User: A lysine on one of the target's helices sits between the CDR1 and CDR3 loops of a nanobody, touched by both. The target is a bacterial carboxymuconolactone decarboxylase-like domain-containing protein.

Target sequence: MKDYFDNMDVIEENLKYFTTNHEEVYKAYERYGKLVHESGPLDQKICWLIKIALSTASQYPFALRTHILKALKSGCSKEEIEHAIMLVAPTAGFPKTMEGILILRKVMEEVG

Starting nanobody: EVQLVESGGGLVQAGGSLRLSCVASGIGALLYDVAWYRQPPGNERDWVATIRLKKPTYADSVKGRFTVSRDNAKNTLYLQMNSLEPEDTATYYCWDLIDPIWGQGTLVTVSS

A model of the two together, with the target as the first chain:
Amino acid sequence: MKDYFDNMDVIEENLKYFTTNHEEVYKAYERYGKLVHESGPLDQKICWLIKIALSTASQYPFALRTHILKALKSGCSKEEIEHAIMLVAPTAGFPKTMEGILILRKVMEEVG
Amino acid sequence: EVQLVESGGGLVQAGGSLRLSCVASGIGALLYDVAWYRQPPGNERDWVATIRLKKPTYADSVKGRFTVSRDNAKNTLYLQMNSLEPEDTATYYCWDLIDPIWGQGTLVTVSS
């Protein structure tokens, strides 16, 4: 299996660089994301499941991994997350869905 | 949200050991990807170690001497520091990579 998460220490350093050198921009970005999540009647679990489907369809493995972890923090089950990924297939294609399932399986093996 | 509190710092002689703790609390206080950083007096924060789910990585300067681990049941990250040197003197911080927040820090002083 291809390791989609090679160079994670480089990603961490880049995050530290950005949050340190562009702190106000990062805070605004975080606040914007929070406001979007809170702007309507959907609870946080549903918001993260929608974002999981979006990142699966967009083929952003790093974002998908982060969204899965955020969903787990919000109380989503593996089963709920997997269903959100499966919904991608009829709309955005089976290969993207298979990539998403593989990433979910890898994350769940490592969480446990 | 999630809050991080470091503890376990103190004064130790060179060659000694300390175990630092980082406790996560609050709504959604689950530790998945977390790092240890340290800030020597008058210097920038330097990366020490990261644990991403089950995979730890270390700065070259601490490899073989420091071990990072996690107890998910207690939402606690540990940094075991052995063979301490005066150059390890710093305030040690934990940092949540999924919800980027810093703890308040715990001071480690290594005397020669």
């Amino acid at each position: 299996m291809k390791d989609y998460f090679d160079n994670m220490d480089v990603i961490e350093e880049n995050l530290k660089y950005f949050t340190t050198n562009h702190e106000e921009v990062y805070k605004a970005y975080e606040r914007y994301g929070k406001l979007v999540h809170e702007s309507g009647p959907l609870d946080q679990k549903i918001c993260w499941l929608i974002k999981i489907a979006l990142s699966t369809a967009s083929q952003y493995p790093f974002a998908l991994r982060t969204h899965i972890l955020k969903a787990l923090k919000s109380g989503c089950s593996k089963e709920e997350i997997e269903h959100a990924i499966m919904l991608v297939a009829p709309t955005a294609g089976f290969p993207k869905t298979m990539e998403g399932i593989l990433i979910l399986r890898k994350v769940m093996e490592e969480v446990g | 949200e999630v809050q991080l509190v470091e503890s376990g710092g103190g004064l130790v002689q060179a060659g000694g050991s300390l175990r630092l703790s980082c406790v996560a609390s609050g709504i959604g206080a689950l530790l998945y990807d977390v790092a240890w950083y340290r800030q020597p007096p008058g210097n920038e924060r330097d990366w020490v170690a990261t644990i991403r789910l089950k995979k730890p990585t270390y700065a070259d300067s601490v490899k073989g001497r420091f071990t990072v681990s996690r107890d998910n049941a207690k939402n606690t990250l540990y940094l075991q520091m052995n063979s301490l040197e005066p150059e390890d003197t710093a305030t040690y911080y934990c940092w949540d990579l999924i919800d980027p927040i810093w703890g308040q820090g715990t001071l480690v002083t290594v005397s020669s």

How do they fit together?

Reply: That lysine is K73, numbering each chain sequentially rather than by an antibody scheme. Binder Y32 and I98 rest against it and target L69, while binder D33 and R52 form salt bridges with target R65 and E12, respectively. Every structure here is predicted, and every verdict on binding is computed from those structures rather than measured.

User: Binder K55 has no stable contact, and D99 pairs with target K70 and K73. If we make K55R+D99E, do we lose affinity?

Reply: No, we are predicted to gain it, and this candidate becomes the current lead. R55 grazes target F5, while E99 keeps the salt bridges and adds a backbone hydrogen bond to K70. Binder G28 also gains one to K73. These bonds may help, but neither swap can be credited alone.

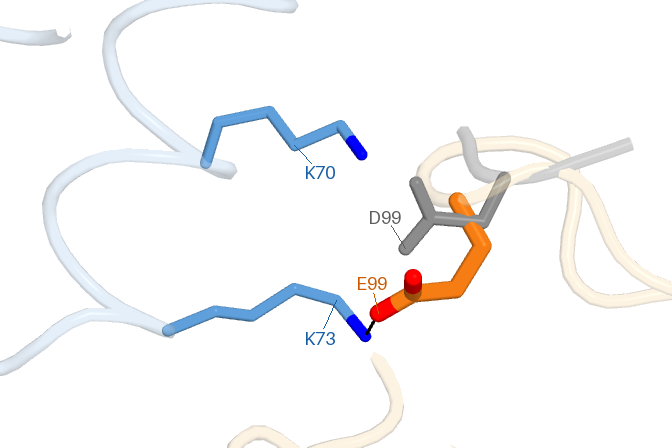
D99E beside target K70 and K73, with the old side chain gray, the new one orange and target residues blue. Only one of the repeated predictions is pictured each time, with dashes for its possible hydrogen bonds; some don't hold up in repeat predictions, and the text doesn't count them.

User: Binder T57 brushes target D9, and I98 lies against target L69, K70 and K73. Tell me whether T57D+I98L affects binding.

Reply: It doesn't appear to in the model, so the lead stands. D57 has no lasting contact. L98 keeps the backbone bond to target K70 but packs against only L69 and K73. Elsewhere, hydrogen bonds to target E12 disappear and one to the F5 backbone forms, so gains and losses may cancel.

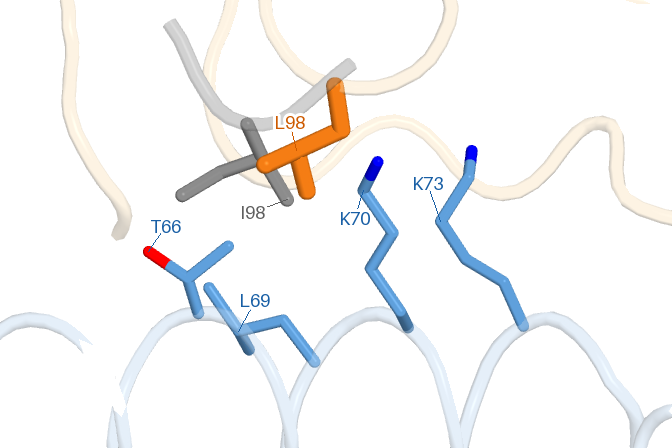
I98L with target T66, L69, K70 and K73.

User: Binder R52, in CDR2, touches target M8, hydrogen-bonds to its backbone and pairs with D9 and E12. Is complex formation favoured or disfavoured by R52N?

Reply: Strongly disfavoured, by prediction. N52 retains only the packing against M8. A short, neutral side chain probably cannot replace arginine's reach toward the target's acidic groups.

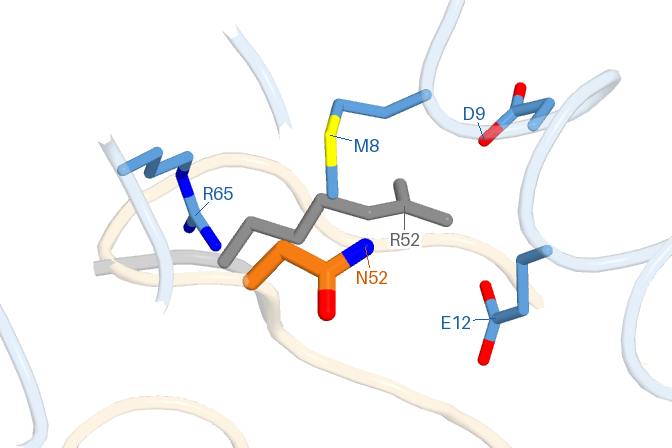
R52N with target M8, D9, E12 and R65.

User: Binder T50 hydrogen-bonds to target E12, and D96 pairs with target K73. Could T50N+D96Y cost the binder some grip?

Reply: Yes, the predicted grip loosens greatly. The nanobody has no reliable placement, so there are no new contacts to read. Tyrosine cannot supply the charge that met K73, which is a plausible cause, though T50N may contribute.

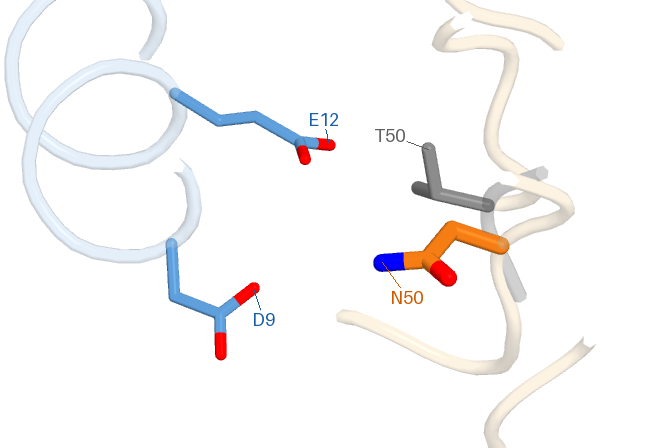
T50N with target D9 and E12.

User: Binder I98 rests on target L69, K70 and K73, and E99 bridges to both lysines. In the model, does I98L+E99D tighten or loosen the complex?

Reply: It tightens the modelled complex. This is now the current lead, carrying K55R+I98L relative to the start. L98 keeps isoleucine's contacts, D99 only skims K73, and binder W47 and R52 gain packing against target K16 and F62, respectively. Leucine may fit better, but it brought no gain alongside T57D, and the contacts don't clearly explain an improvement despite lost salt bridges.

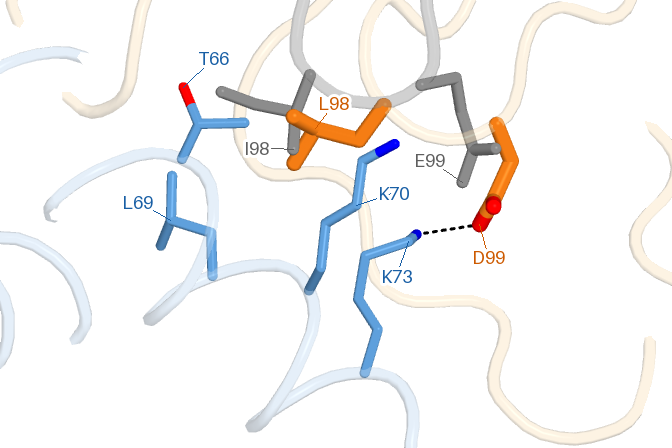
I98L+E99D with target T66, L69, K70 and K73.

User: Binder D33, in CDR1, pairs with target R65. Quick question: does D33P make it bind better?

Reply: No, it is predicted to bind far worse, with no dependable arrangement of the complex. Proline removes the negative charge facing R65 and constrains the backbone. Either could be responsible.

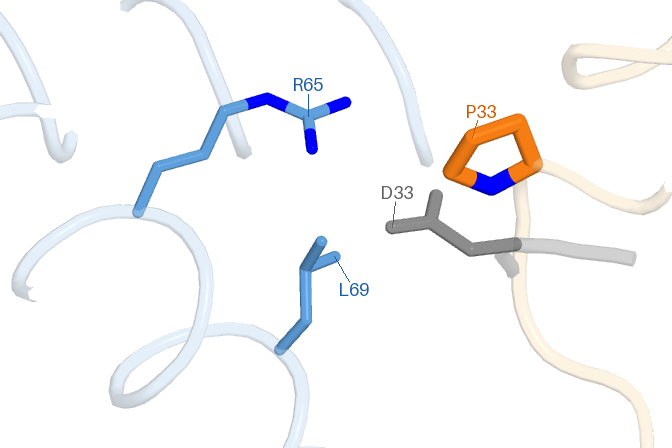
D33P with target R65 and L69.

User: Besides that D33 bridge, binder L53 nestles against target R65, L69, E110 and V111. If we make D33R+L53I, do we lose affinity?

Reply: Yes, predicted affinity falls sharply, and the binder's position becomes uncertain. R33 would put a positive charge opposite target R65, so repulsion is a likely factor. Isoleucine's different branching may add to the problem.

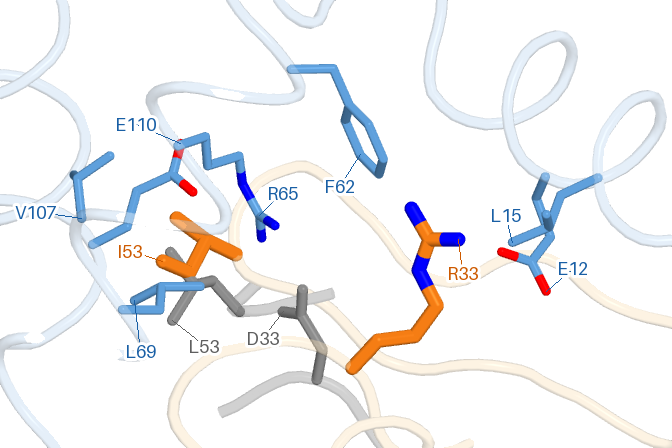
D33R+L53I laid onto the earlier design's pose, with target E12, L15, F62, R65, L69, V107 and E110.

User: In the current lead, R52 touches target M8 and F62, pairs with E12 and makes a backbone hydrogen bond to R65, whose like charge is close. Tell me whether R52S affects binding.

Reply: It seems to: predicted binding weakens. S52 only brushes M8 and R65, and binder R55 loses its packing against target F5 and M8. Any relief from repulsion apparently fails to repay the loss of a long side chain that reaches E12.

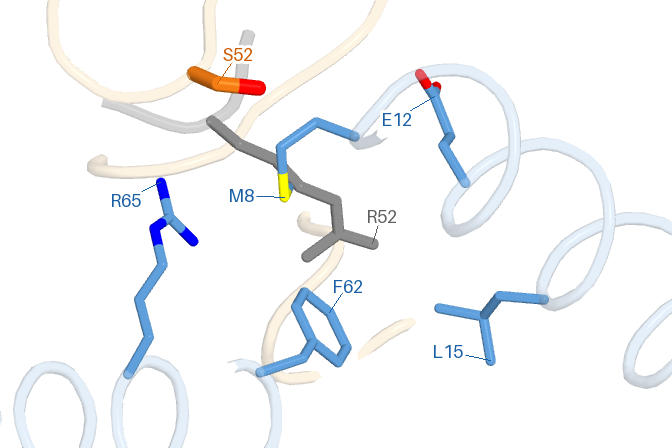
R52S with target M8, E12, L15, F62 and R65.

User: Binder Y32 covers target L69, L72, K73 and V111, sharing L69 and V111 with binder L53. Is complex formation favoured or disfavoured by Y32R+L53I?

Reply: Heavily disfavoured in the prediction, which yields no trustworthy pose. Arginine would bring charge to a mostly hydrophobic patch beside a lysine, probably a poor substitute for an aromatic ring. Its effect can't be separated from that of L53I.

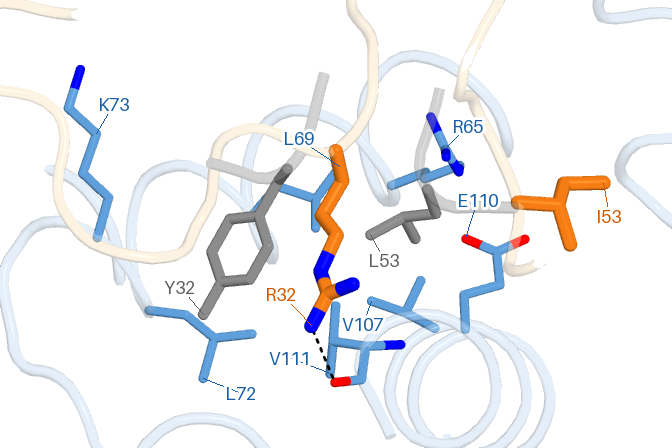
Y32R+L53I with target R65, L69, L72, K73, V107, E110 and V111.

User: Binder D33 holds target R65, while L98 leans on target L69, K70 and K73. Could D33E+L98D cost some grip?

Reply: Yes, the computed grip is far looser, and no convincing placement emerges. Aspartate might seem suited to the lysines, but leucine probably uses their hydrocarbon stems and L69 as a greasy surface. E33 keeps its charge, though its extra length could also hurt.

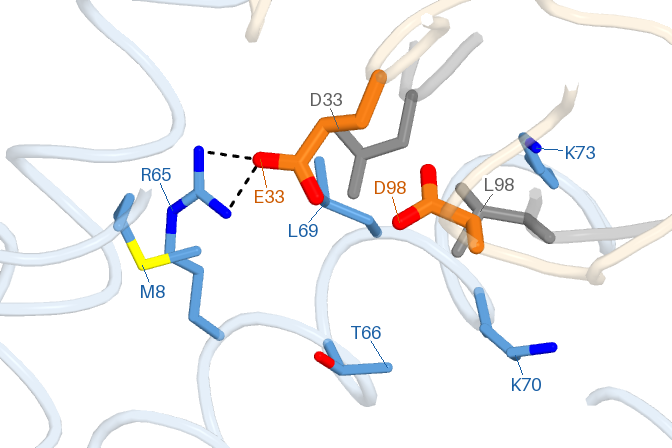
D33E+L98D with target M8, R65, T66, L69, K70 and K73.

User: Binder R55 now pairs with target D3 and E110, touches F5 and M8, and bonds to the F5 backbone. Binder Y32 covers the patch from L69 to V111 described earlier. Does Y32M+R55I tighten or loosen the modelled complex?

Reply: It loosens the modelled complex, and the binder shifts. M32 keeps target L69, L72 and K73 but misses V111, while I55 just rests against E110. Losing either the ring's breadth or arginine's polar contacts could explain it.

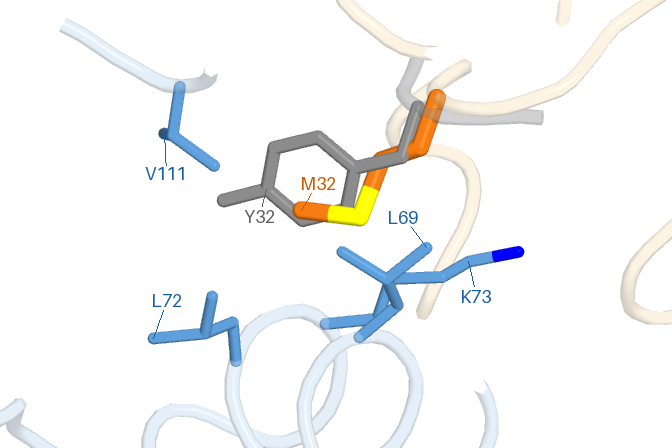
Y32M with target L69, L72, K73 and V111.

User: Binder R52 reaches target M8, E12, F62 and R65, and L98 sits on target L69, K70 and K73. Quick question: does R52Y+L98I improve binding?

Reply: No, predicted binding stays about the same, and the lead is unchanged. Y52 packs against M8 and E12, hydrogen-bonding to E12 and the M8 backbone. I98 keeps leucine's contacts. This suggests that a large hydrogen-bond donor can stand in for arginine, at least in this pairing.

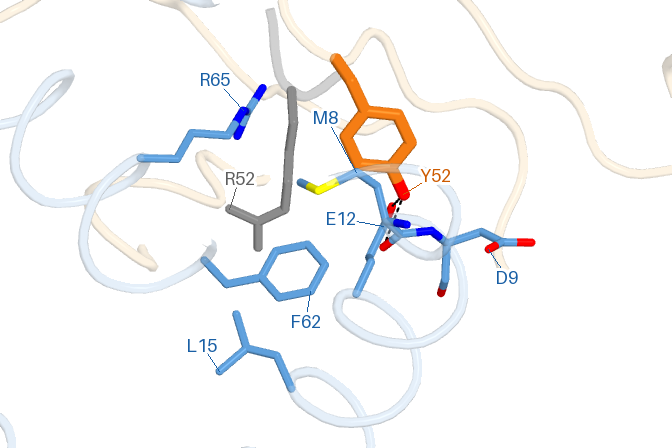
R52Y with target M8, D9, E12, L15, F62 and R65.

User: Binder K54 lies against target E110, and Y32 against target L69, L72, K73 and V111. If we make Y32L+K54W, do we lose affinity?

Reply: Yes, expected affinity drops steeply, with no pose reliable enough to inspect. Leucine may cover too little of tyrosine's patch, or tryptophan may be too bulky beside E110, where it also removes a complementary charge.

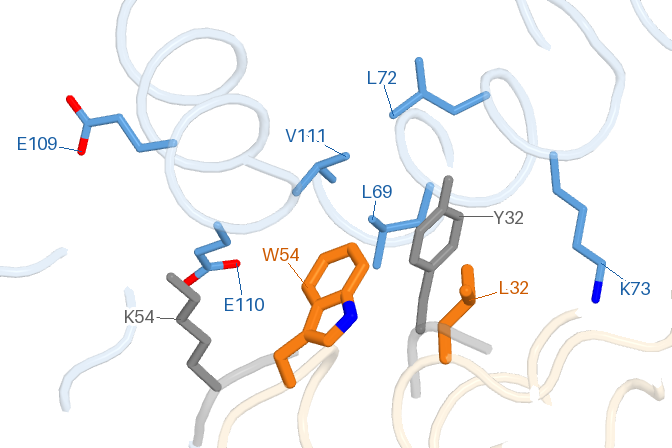
Y32L+K54W with target L69, L72, K73, E109, E110 and V111.

User: Binder R52 engages the target around M8 and E12, and its neighbour L53 meets R65, L69, E110 and V111. Tell me whether R52G+L53T affects binding.

Reply: It seems to: predicted binding weakens greatly, and the model cannot place the binder with confidence. Glycine removes a side chain, and threonine is smaller and more polar than leucine, so CDR2 probably loses much of its contact surface.

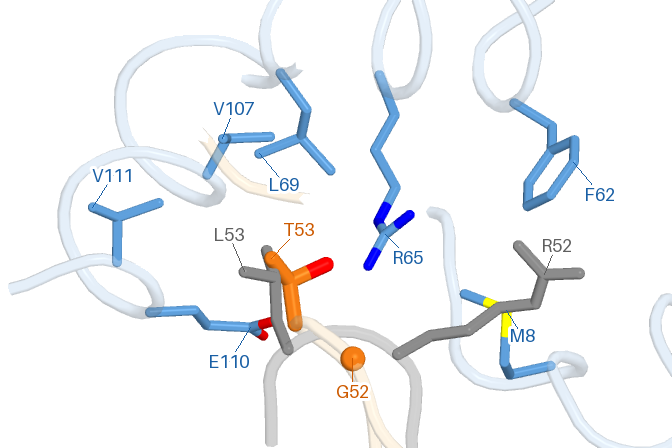
R52G+L53T laid onto the earlier design's pose, with target M8, F62, R65, L69, V107, E110 and V111.

User: Binder L98 touches target L69, K70 and K73, with a backbone hydrogen bond to K70. Is complex formation favoured or disfavoured by L98V?

Reply: Disfavoured, according to the model. V98 touches the same residues but loses the hydrogen bond. Leucine and isoleucine both support that bond, so the smaller valine may seat CDR3 less well.

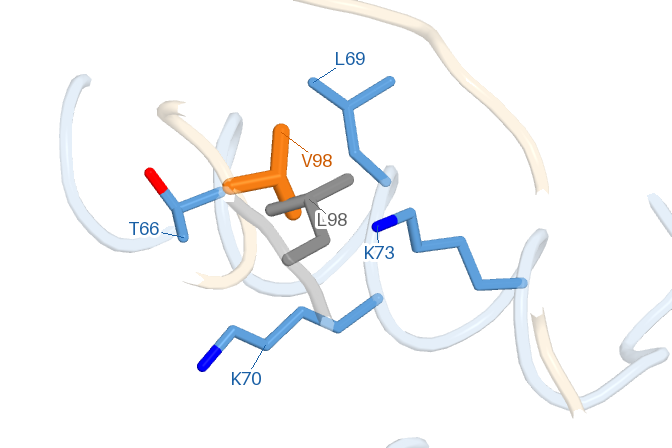
L98V with target T66, L69, K70 and K73.

User: Binder L30 rests against target K73 and bonds to it through the backbone. Could L30F cost some grip?

Reply: No, the predicted grip stays as before, and the lead keeps leucine. F30 makes the same contacts. A backbone bond needs no particular side chain, and the ring seems to add nothing useful.

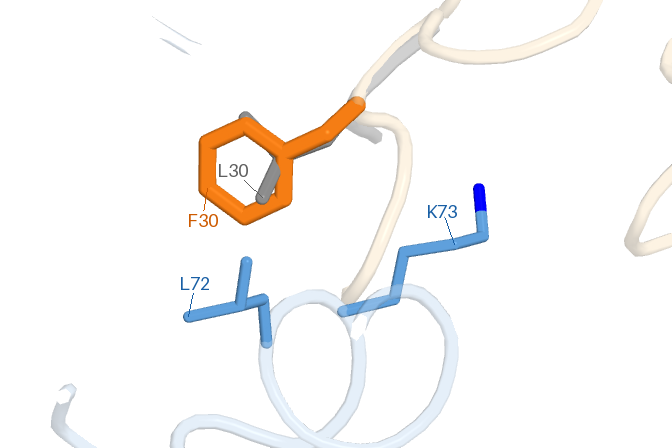
L30F with target L72 and K73.

User: Binder L53 contacts target R65, L69, E110 and V111, while D99 just grazes target K73. In the model, does L53V+D99Y tighten or loosen the complex?

Reply: It loosens the modelled complex greatly, and the pose moves. V53 keeps E110 and V111 but loses R65 and L69, and Y99 only skims target E30. Valine may be too short to span leucine's site, though removing a negative charge near the target's lysines could matter too.

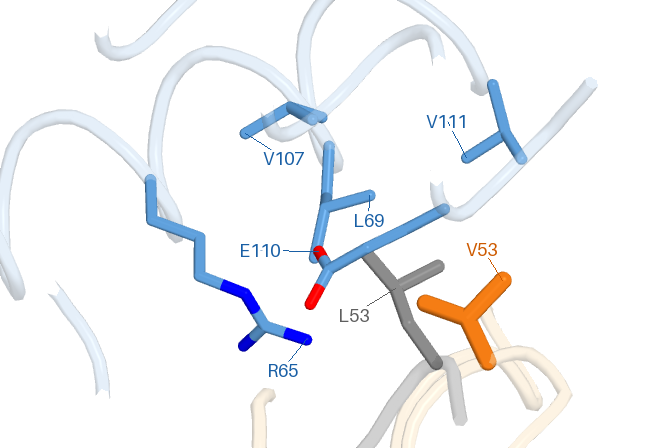
L53V with target R65, L69, V107, E110 and V111.

User: Binder P100, in CDR3, makes only glancing contact with target E30. Quick question: does P100K make it bind better?

Reply: Yes, predicted binding goes up, and this candidate becomes the current lead. K100 forms a salt bridge with E30. The long, positive side chain likely turns a marginal contact into a useful one, outweighing some packing lost elsewhere.

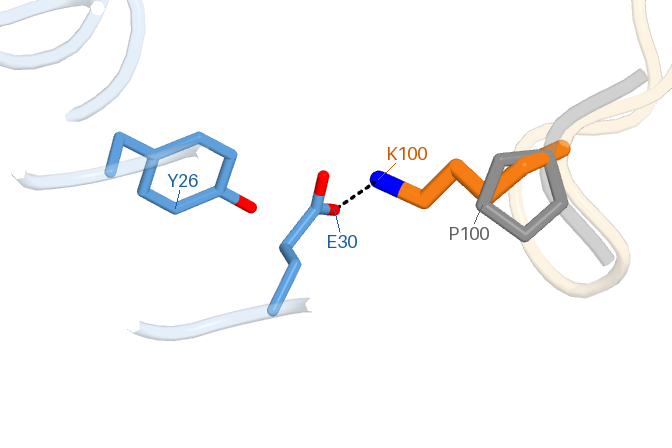
P100K with target Y26 and E30.

User: Which candidate is best overall?

Reply: That one, with K55R+I98L+P100K, which is predicted to bind far better than the start. D99E was carried for a while and then reversed, and in this model D99 again pairs with target K70 and K73.

Final sequence: EVQLVESGGGLVQAGGSLRLSCVASGIGALLYDVAWYRQPPGNERDWVATIRLKRPTYADSVKGRFTVSRDNAKNTLYLQMNSLEPEDTATYYCWDLLDKIWGQGTLVTVSS

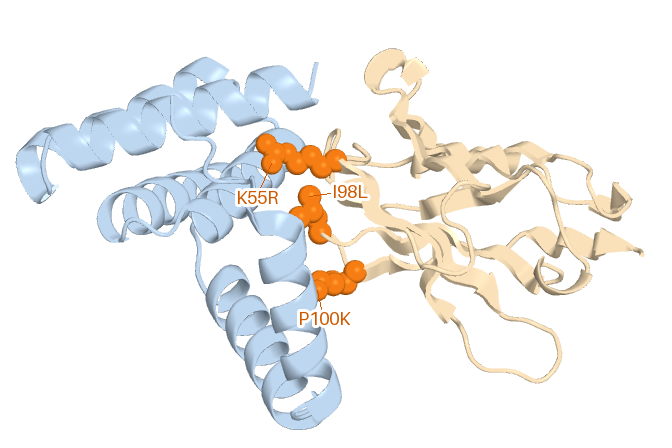
The whole final complex, with the target pale blue, the binder pale orange and the side chains that differ from the start as orange spheres.

User: What does this target want from a binder?

Reply: The predictions favour hydrophobic cover around target L69, L72 and V111, supplied by the binder's aromatic Y32 and leucines at 53 and 98. Isoleucine also appears workable at 98, and position 30 accepts leucine or phenylalanine.

Around that core, they favour complementary charges: binder D33 facing target R65, D96 and D99 facing the K70 and K73 patch, R55 reaching D3 and E110, and K100 meeting E30. Binder position 52 seems to need a long side chain that touches target M8 and bonds to E12, meaning arginine or possibly tyrosine.

They argue against short residues at binder position 52, proline at 33 and valine at 98. Replacing Y32 or putting beta-branched residues at 53 also looks risky, although those swaps always come paired with others, so their individual costs remain uncertain.